Researcher: The target is a DUF3347 domain-containing protein from Marivirga, and its sequence is: MRIQILTVAVCLTSILFSSCNTQSSEQKSETAVDSEVSVTDDGAQNLKAGTVSKEQLEGMLSAYFNIKNALVDTHAENAKSATNELIKHISDGMHSIQEVAKKIQERETIDQIREDFEVLSQDIYKLIKENPEVEKETVYKQYCPMALDNKGAFWLSNQEEIKNPYFGNKMLKCGKVQEKL
The starting binder is: QDIKFYKDQLEEFKEDFDPEESLEFFEMFFKSFLKFVKKNGSPELRKELIRLFEKYKKKFEYYEKHPEKMKEFFEEFKREMKKFIYKLEKELQ

Co-folded model of the target and the binder:
Amino acid sequence: MRIQILTVAVCLTSILFSSCNTQSSEQKSETAVDSEVSVTDDGAQNLKAGTVSKEQLEGMLSAYFNIKNALVDTHAENAKSATNELIKHISDGMHSIQEVAKKIQERETIDQIREDFEVLSQDIYKLIKENPEVEKETVYKQYCPMALDNKGAFWLSNQEEIKNPYFGNKMLKCGKVQEKL
Amino acid sequence: QDIKFYKDQLEEFKEDFDPEESLEFFEMFFKSFLKFVKKNGSPELRKELIRLFEKYKKKFEYYEKHPEKMKEFFEEFKREMKKFIYKLEKELQ
């Protein structure tokens, strides 16, 4: 009922000043500087560790959708539990996904988890796009321009129906399908 | 971003929301929509949207103290915003 997010949403303007760590803005290639092997594709070292198998992708997507659904329900503990399940499917070379999954488990608030979930969504999306031959269920890329203090954010779903994980019931229907994977 | 998205989100304003959540959604909606109009619309429509925001923020604060009238407020707000969206659609065609 009552929402801490309300006051944070007003802070969106202050965050635009880039004086903050605007990681969500996707300098996706940025901080991976210490993996000099492939500077062209940040996180590409993680994704180039080897091809993902069908079984691995299925497990990662299943866990990812459980994280999404927990955030739709505003259940921080369930989101962390589903993140533990995701970690079981991650290869040692998937450094970006591993890093964000560990961050999620250390977060204190659901808003922080939702911020990290956007990064996780980018990583999973990239994994899918770089492995188009791996068979999987239909996945929808969905987007809400009001998510994360009006920065806009996408997520992935195995359902075409919009159930927004960044707002839960507060704006459950905020979103549109951008892409079918 | 699609004008249809904002039209659809306008329909999510519901009288059964908690007043504080309704105000947050109202402000987030206008901020997002103003960003869209600033990028895609004329300065005149941008100014009109700002005036609409200021008008309905004041009315929201009044009706927040009179929750039995919140349905009337949302109906008026949606009607007036639909008129604005129609103007925007014509300008962008």
Every gain, loss or tie discussed here is a computed estimate, as are the structures; none of it is a laboratory measurement.

Researcher: The first step joins two mutations, Q9A on the first helix and F25L on the second. Claim: the double variant is a better binder than the parent, which here is the starting design. Agree or disagree?

Modeller: Agree, it is predicted to bind better, so it becomes the parent. Gln9 lies against the target's Met146 and Cys174, and its side chain hydrogen-bonds to the backbone of Lys173. Ala9 gives that up and only grazes Met171. Phe25 touches Met171 alone, while Leu25 reaches Phe167, Lys170 and Met171. The binder also shifts, and its Glu12 gains a hydrogen bond to the backbone of Leu172. A flexible leucine may suit this greasy patch, but the two mutations can't be separated.

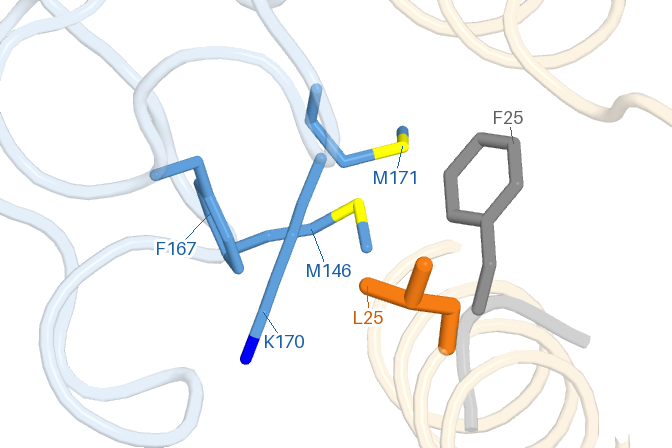
Close-up of F25L, with the old side chain gray, the new one orange, and the target's Met146, Phe167, Lys170 and Met171 blue. Each close-up shows one of several predicted models, with close polar atoms joined by dashes; some don't hold up in repeat predictions, and the text doesn't count them.

Researcher: Next is F5I, near the start of the first helix. Is this variant worth synthesizing if my goal is tighter binding?

Modeller: Yes, likely worth it: the model expects tighter binding, and F5I is carried forward. Phe5 spreads over the target's Cys144, Pro145, Met146, Cys174 and Gly175. Ile5 covers less, touching Pro145, Gly175 and Lys176, but the binder's Tyr6 and Ser32 now both reach Met146. My inference is that the smaller side chain lets its neighbors settle closer.

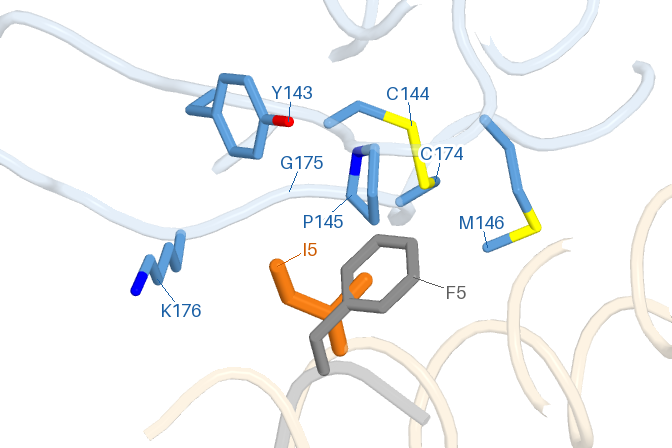
Close-up of F5I with the target's Tyr143, Cys144, Pro145, Met146, Cys174, Gly175 and Lys176.

Researcher: This step puts phenylalanine back with I5F and adds E12L, one helix face further along. Does the pair help or hurt?

Modeller: It hurts, with a large predicted loss, so the parent stays. In the parent, Glu12 lies along the target's Met171 and Lys173, and its side chain hydrogen-bonds to the backbone of Leu172 and Lys173. Leu12 can't make those bonds. It sits instead on Pro145, Met146, Cys174 and Gly175, in a different overall pose, while Phe5 moves to Pro145, Met146 and Asn150. Losing the acid's polar contacts is a likely cause, though I5F may contribute.

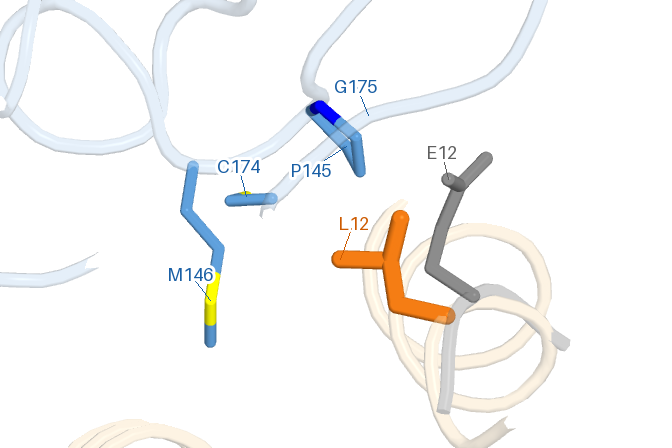
Close-up of E12L, the old binder laid onto the new pose, with the target's Pro145, Met146, Cys174 and Gly175.

Researcher: Now M28Y, on the second helix. Could it weaken the interaction with the target?

Modeller: Yes, it likely weakens it; the prediction is plainly worse, and Met28 stays. Met28 rests on the target's Met146 and Phe167, and its backbone hydrogen-bonds to Asn150. Tyr28 keeps the backbone bond and the Phe167 contact, and adds a hydrogen bond to Asp149, but leaves Met146. The contacts alone don't settle why it loses. A stiff ring may simply fit less well than methionine's flexible chain.

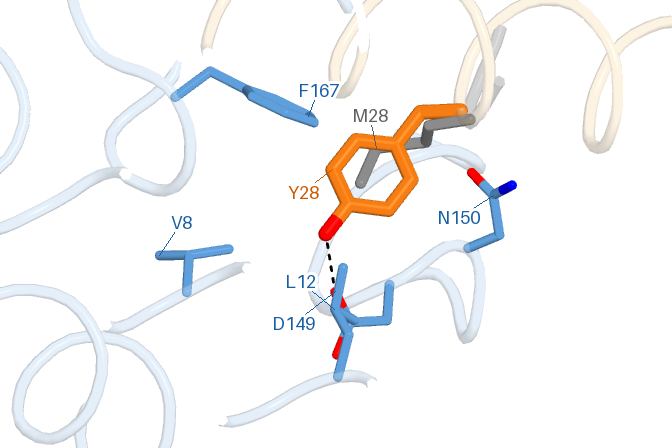
Close-up of M28Y, the old binder laid onto the new pose, with the target's Val8, Leu12, Asp149, Asn150 and Phe167.

Researcher: Claim: E27R, next door on the second helix, gives a better binder than the parent. Agree or disagree?

Modeller: Disagree; predicted binding is about equal, and the parent is kept. Neither Glu27 nor Arg27 holds a steady contact with the target, although the binder shifts a little. Even a full reversal of charge seems to matter little at a position that faces away from the interface.

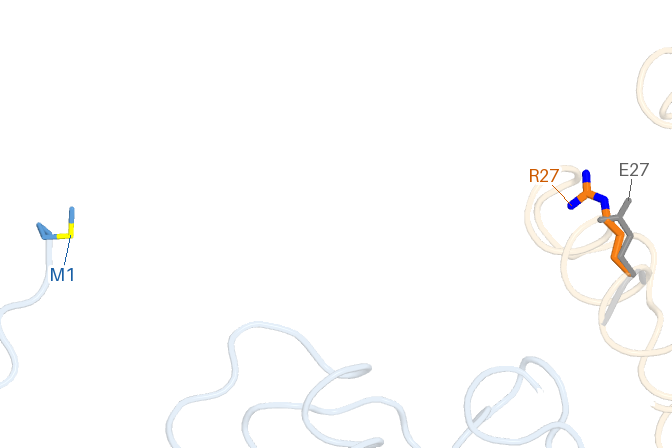
Close-up of E27R with the target's Met1.

Researcher: The next step combines I5N with K35R, which is far along the second helix. Is it worth synthesizing for tighter binding?

Modeller: No, it probably binds much worse, so neither mutation is kept. Ile5 sits on the target's Pro145, Gly175 and Lys176, and Lys35 only brushes Asn150. For the variant, the model can't place the binder reliably, so there are no new contacts to read. Polar asparagine is a poor match for the greasy part of that site, which makes I5N the likelier problem, but the pair isn't separated.

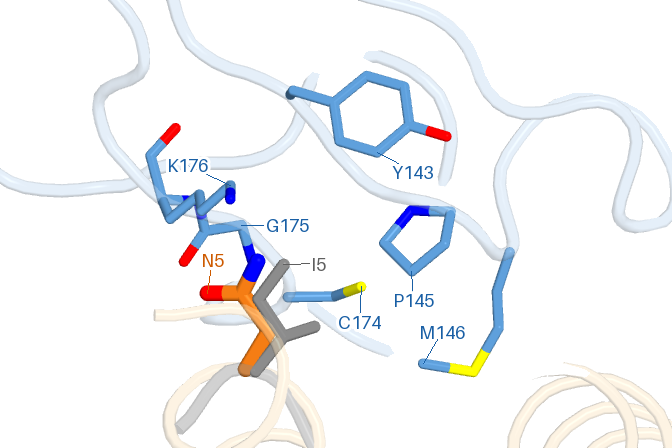
Close-up of I5N, the variant laid onto the earlier design's pose, with the target's Tyr143, Pro145, Met146, Cys174, Gly175 and Lys176.

Researcher: F17L is in the loop between the first two helices. Does it help or hurt?

Modeller: Neither, according to the prediction, and the parent stays. Phe17 leans on the target's Lys170, whereas Leu17 has no lasting contact. Glu12 also loses its hydrogen bond to the backbone of Leu172 as the binder shifts. Those losses would suggest a weaker binder, and the contacts don't explain why the estimate barely moves.

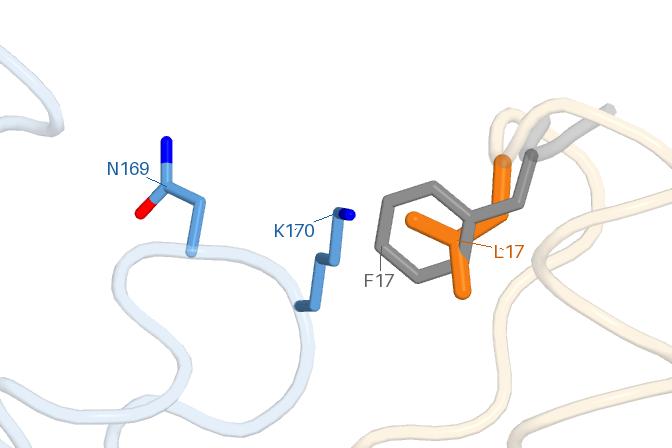
Close-up of F17L with the target's Asn169 and Lys170.

Researcher: Here E12Q comes together with L25A. Could this step weaken the interaction?

Modeller: Yes, and the predicted loss is large; the parent is unchanged. Gln12 keeps only its contact with the target's Lys173, losing Met171 and both backbone hydrogen bonds. Ala25 just grazes Met171, where Leu25 covers Phe167 and Met171. Met28 also loses its contact with Met146 and its backbone bond to Asn150. Glu24 gains a salt bridge with Lys170, but Glu21 loses its own. Lost negative charge and lost greasy bulk could each be to blame.

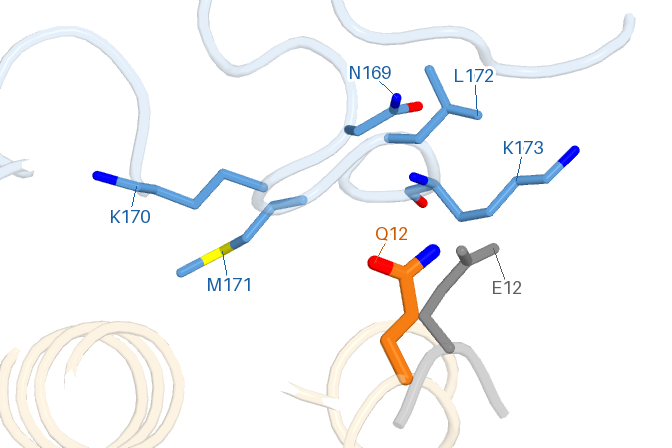
Close-up of E12Q with the target's Asn169, Lys170, Met171, Leu172 and Lys173.

Researcher: Claim: A9M plus M28F, one mutation on each helix, makes a better binder than the parent. Agree or disagree?

Modeller: Disagree; it is predicted to bind far worse, and the parent stands. Met9 does gain contacts, touching the target's Met146, Met171 and Cys174 where Ala9 has only Met171. Phe28 keeps its backbone bond to Asn150 but swaps Met146 and Phe167 for Asp149. Meanwhile Glu12 loses Met171 and its bond to the Leu172 backbone. The larger side chains may crowd Glu12 out of place, though which one matters more is unclear.

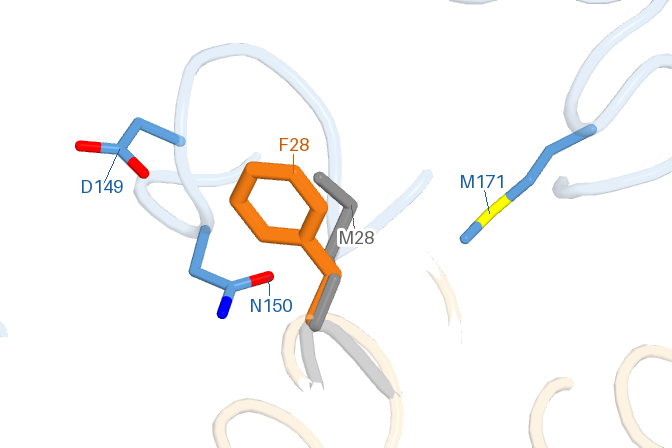
Close-up of M28F, the old binder laid onto the new pose, with the target's Asp149, Asn150 and Met171.

Researcher: Position 28 again, this time M28H alone. Is it worth synthesizing for tighter binding?

Modeller: No, it probably binds worse, by a plain margin, and Met28 remains. His28 keeps the backbone hydrogen bond to the target's Asn150, but its side chain sits on Asp149 rather than on Met146 and Phe167. A polar ring is likely a weaker partner for this greasy surface than methionine.

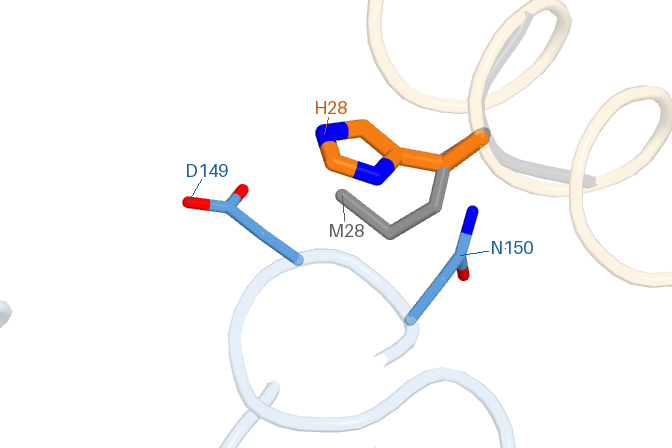
Close-up of M28H, the old binder laid onto the new pose, with the target's Asp149 and Asn150.

Researcher: This step pairs Y6H, on the first helix, with the F17L mutation seen earlier. Does it help or hurt?

Modeller: It hurts, and the computed drop is large, so the parent stays. Tyr6 rests on the target's Met146, while His6 hardly reaches it. Leu17 has only a faint contact with Lys170, and Glu12 again loses its bond to the Leu172 backbone. Since F17L alone is predicted to be neutral, Y6H is the main suspect: histidine is smaller and more polar than tyrosine, so it probably covers Met146 less well.

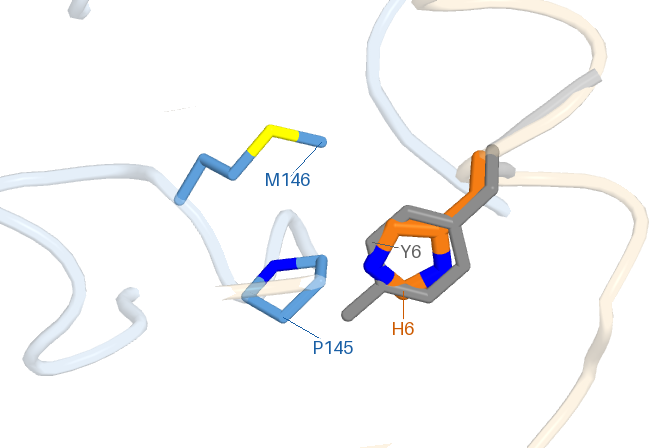
Close-up of Y6H, the old binder laid onto the new pose, with the target's Pro145 and Met146.

Researcher: E12K changes position 12 by itself. Could it weaken the interaction with the target?

Modeller: Yes, it likely weakens it a great deal, and Glu12 is retained. Lys12 still lies against the target's Lys173, but the contact with Met171 and the hydrogen bonds to the backbone of Leu172 and Lys173 are gone. With no other mutation present, the loss belongs to this one. The probable reason is charge: a positive side chain now faces a positive lysine.

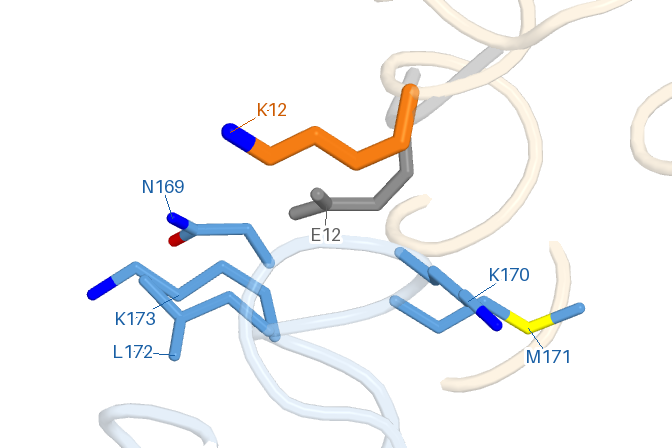
Close-up of E12K with the target's Asn169, Lys170, Met171, Leu172 and Lys173.

Researcher: Claim: E27S is a better binder than the parent. Agree or disagree?

Modeller: Disagree; the prediction is about equal, and the parent is kept. Ser27, like Glu27, has no steady contact with the target. Shortening the side chain and removing its charge changes little, as expected for a residue outside the interface.

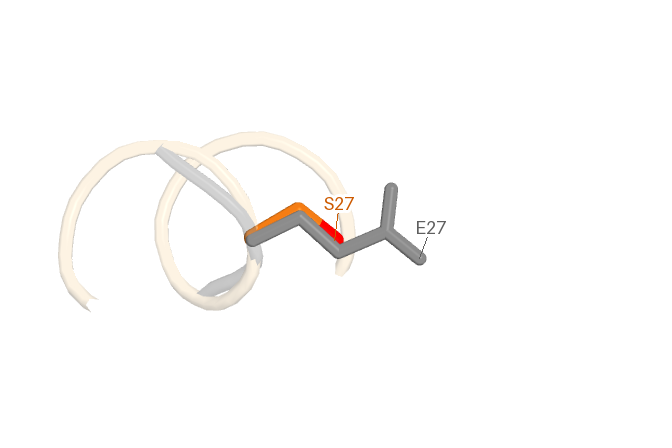
Close-up of E27S, the old binder laid onto the new pose, with no target residue close enough to be drawn.

Researcher: Now A9M returns, together with E12A. Is the double variant worth synthesizing for tighter binding?

Modeller: No, it probably binds worse, and the parent carries on. Met9 reaches the target's Met146 and Cys174, and Phe13 gains Met171. Against that, Ala12 barely meets Met171 and has no side chain to hydrogen-bond with, while Tyr6 and Ser32 both lose Met146. The missing acid is a likely cause, but A9M may share the blame.

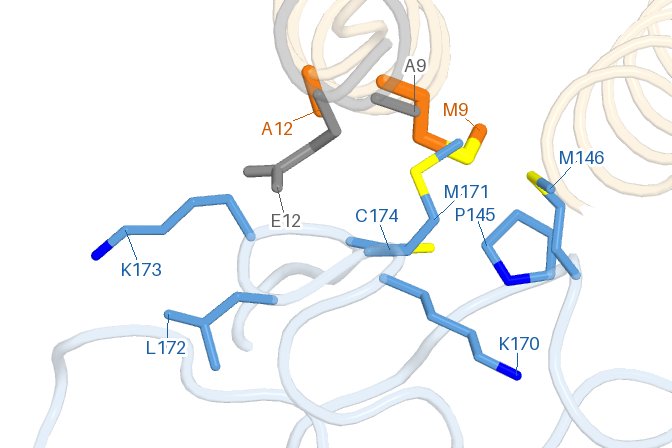
Close-up of E12A and A9M with the target's Pro145, Met146, Lys170, Met171, Leu172, Lys173 and Cys174.

Researcher: The next step joins E12D with M28L. Does it help or hurt?

Modeller: It helps, by a plain margin in the prediction, and the double variant becomes the parent. Asp12 keeps both hydrogen bonds to the backbone of the target's Leu172 and Lys173, and touches Met171, Leu172 and Lys173. Leu28 keeps Phe167 and its backbone bond to Asn150, trading Met146 for Asp149. Both changes preserve the local chemistry, acid for acid and greasy for greasy, which may be why they are tolerated. Which one brings the gain is unknown.

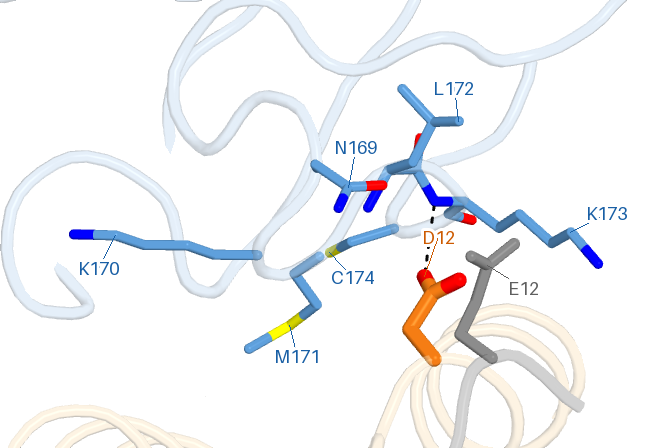
Close-up of E12D with the target's Asn169, Lys170, Met171, Leu172, Lys173 and Cys174.

Researcher: From that new parent, L23A and L28Y are made together on the second helix. Could they weaken the interaction?

Modeller: Yes, the model expects much weaker binding, and the parent is kept. Leu23 sits on the target's Ile3; Ala23 touches Ile5 instead. Tyr28 keeps the contacts of Leu28 and adds a hydrogen bond to Asp149, much as M28Y does earlier, again without a predicted benefit. Alanine's smaller greasy surface may also cost something, but the two effects can't be divided.

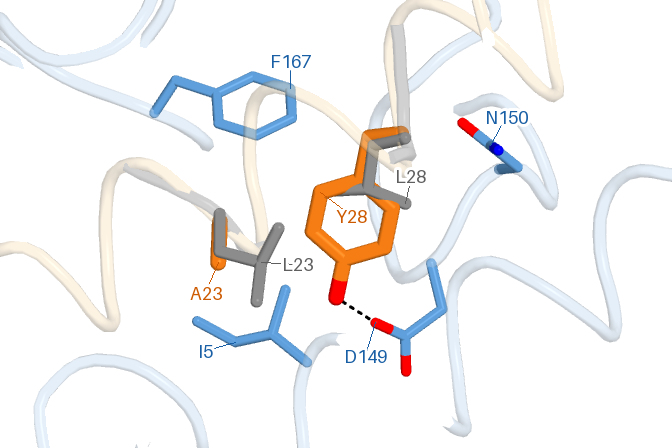
Close-up of L28Y and L23A, the old binder laid onto the new pose, with the target's Ile5, Asp149, Asn150 and Phe167.

Researcher: Which design is the overall best?

Modeller: The one carrying F5I, Q9A, E12D, F25L and M28L, which is predicted to bind far better than the starting design: QDIKIYKDALEDFKEDFDPEESLELFELFFKSFLKFVKKNGSPELRKELIRLFEKYKKKFEYYEKHPEKMKEFFEEFKREMKKFIYKLEKELQ

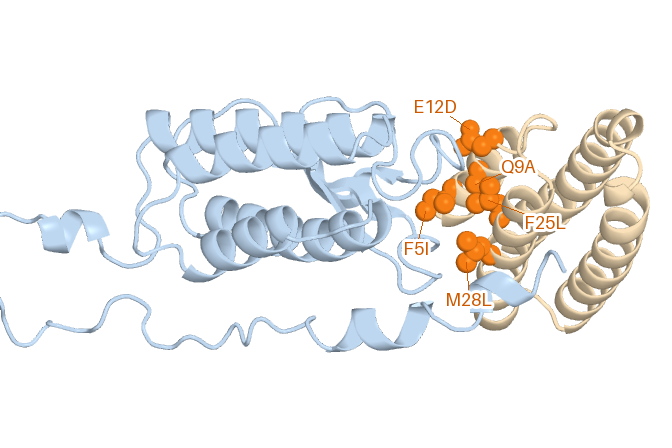
The whole final complex, target pale blue and binder pale orange, with the side chains that differ from the start shown as orange spheres.

Researcher: So what does this target want from a binder?

Modeller: The predictions favor an acid at position 12, next to the target's Met171, Leu172 and Lys173. Glutamate and aspartate both hydrogen-bond to the backbone there. Lysine alone is costly, and leucine, glutamine and alanine all appear in losing pairs. Acids also suit the lysines nearby: in the final model Asp2 pairs with Lys176 and Glu21 with Lys170.

Around that, they favor greasy side chains of the right size. Isoleucine beats phenylalanine at position 5, and asparagine there looks risky. Leucine seems to suit position 25, though it is never tested alone. Position 28 takes methionine or leucine; tyrosine and histidine each lose on their own, even with the backbone bond to Asn150 intact. Tyr6 is worth keeping for its contact with Met146, and Leu23 probably for its contact with Ile3.

At position 9, small alanine sits in the best design, and methionine appears only in losing pairs, so bulk there is doubtful rather than excluded. Position 27 is free to vary, and position 17 accepts leucine. The broader caution is that an added contact is no guarantee: several variants gain one and are still predicted to bind worse.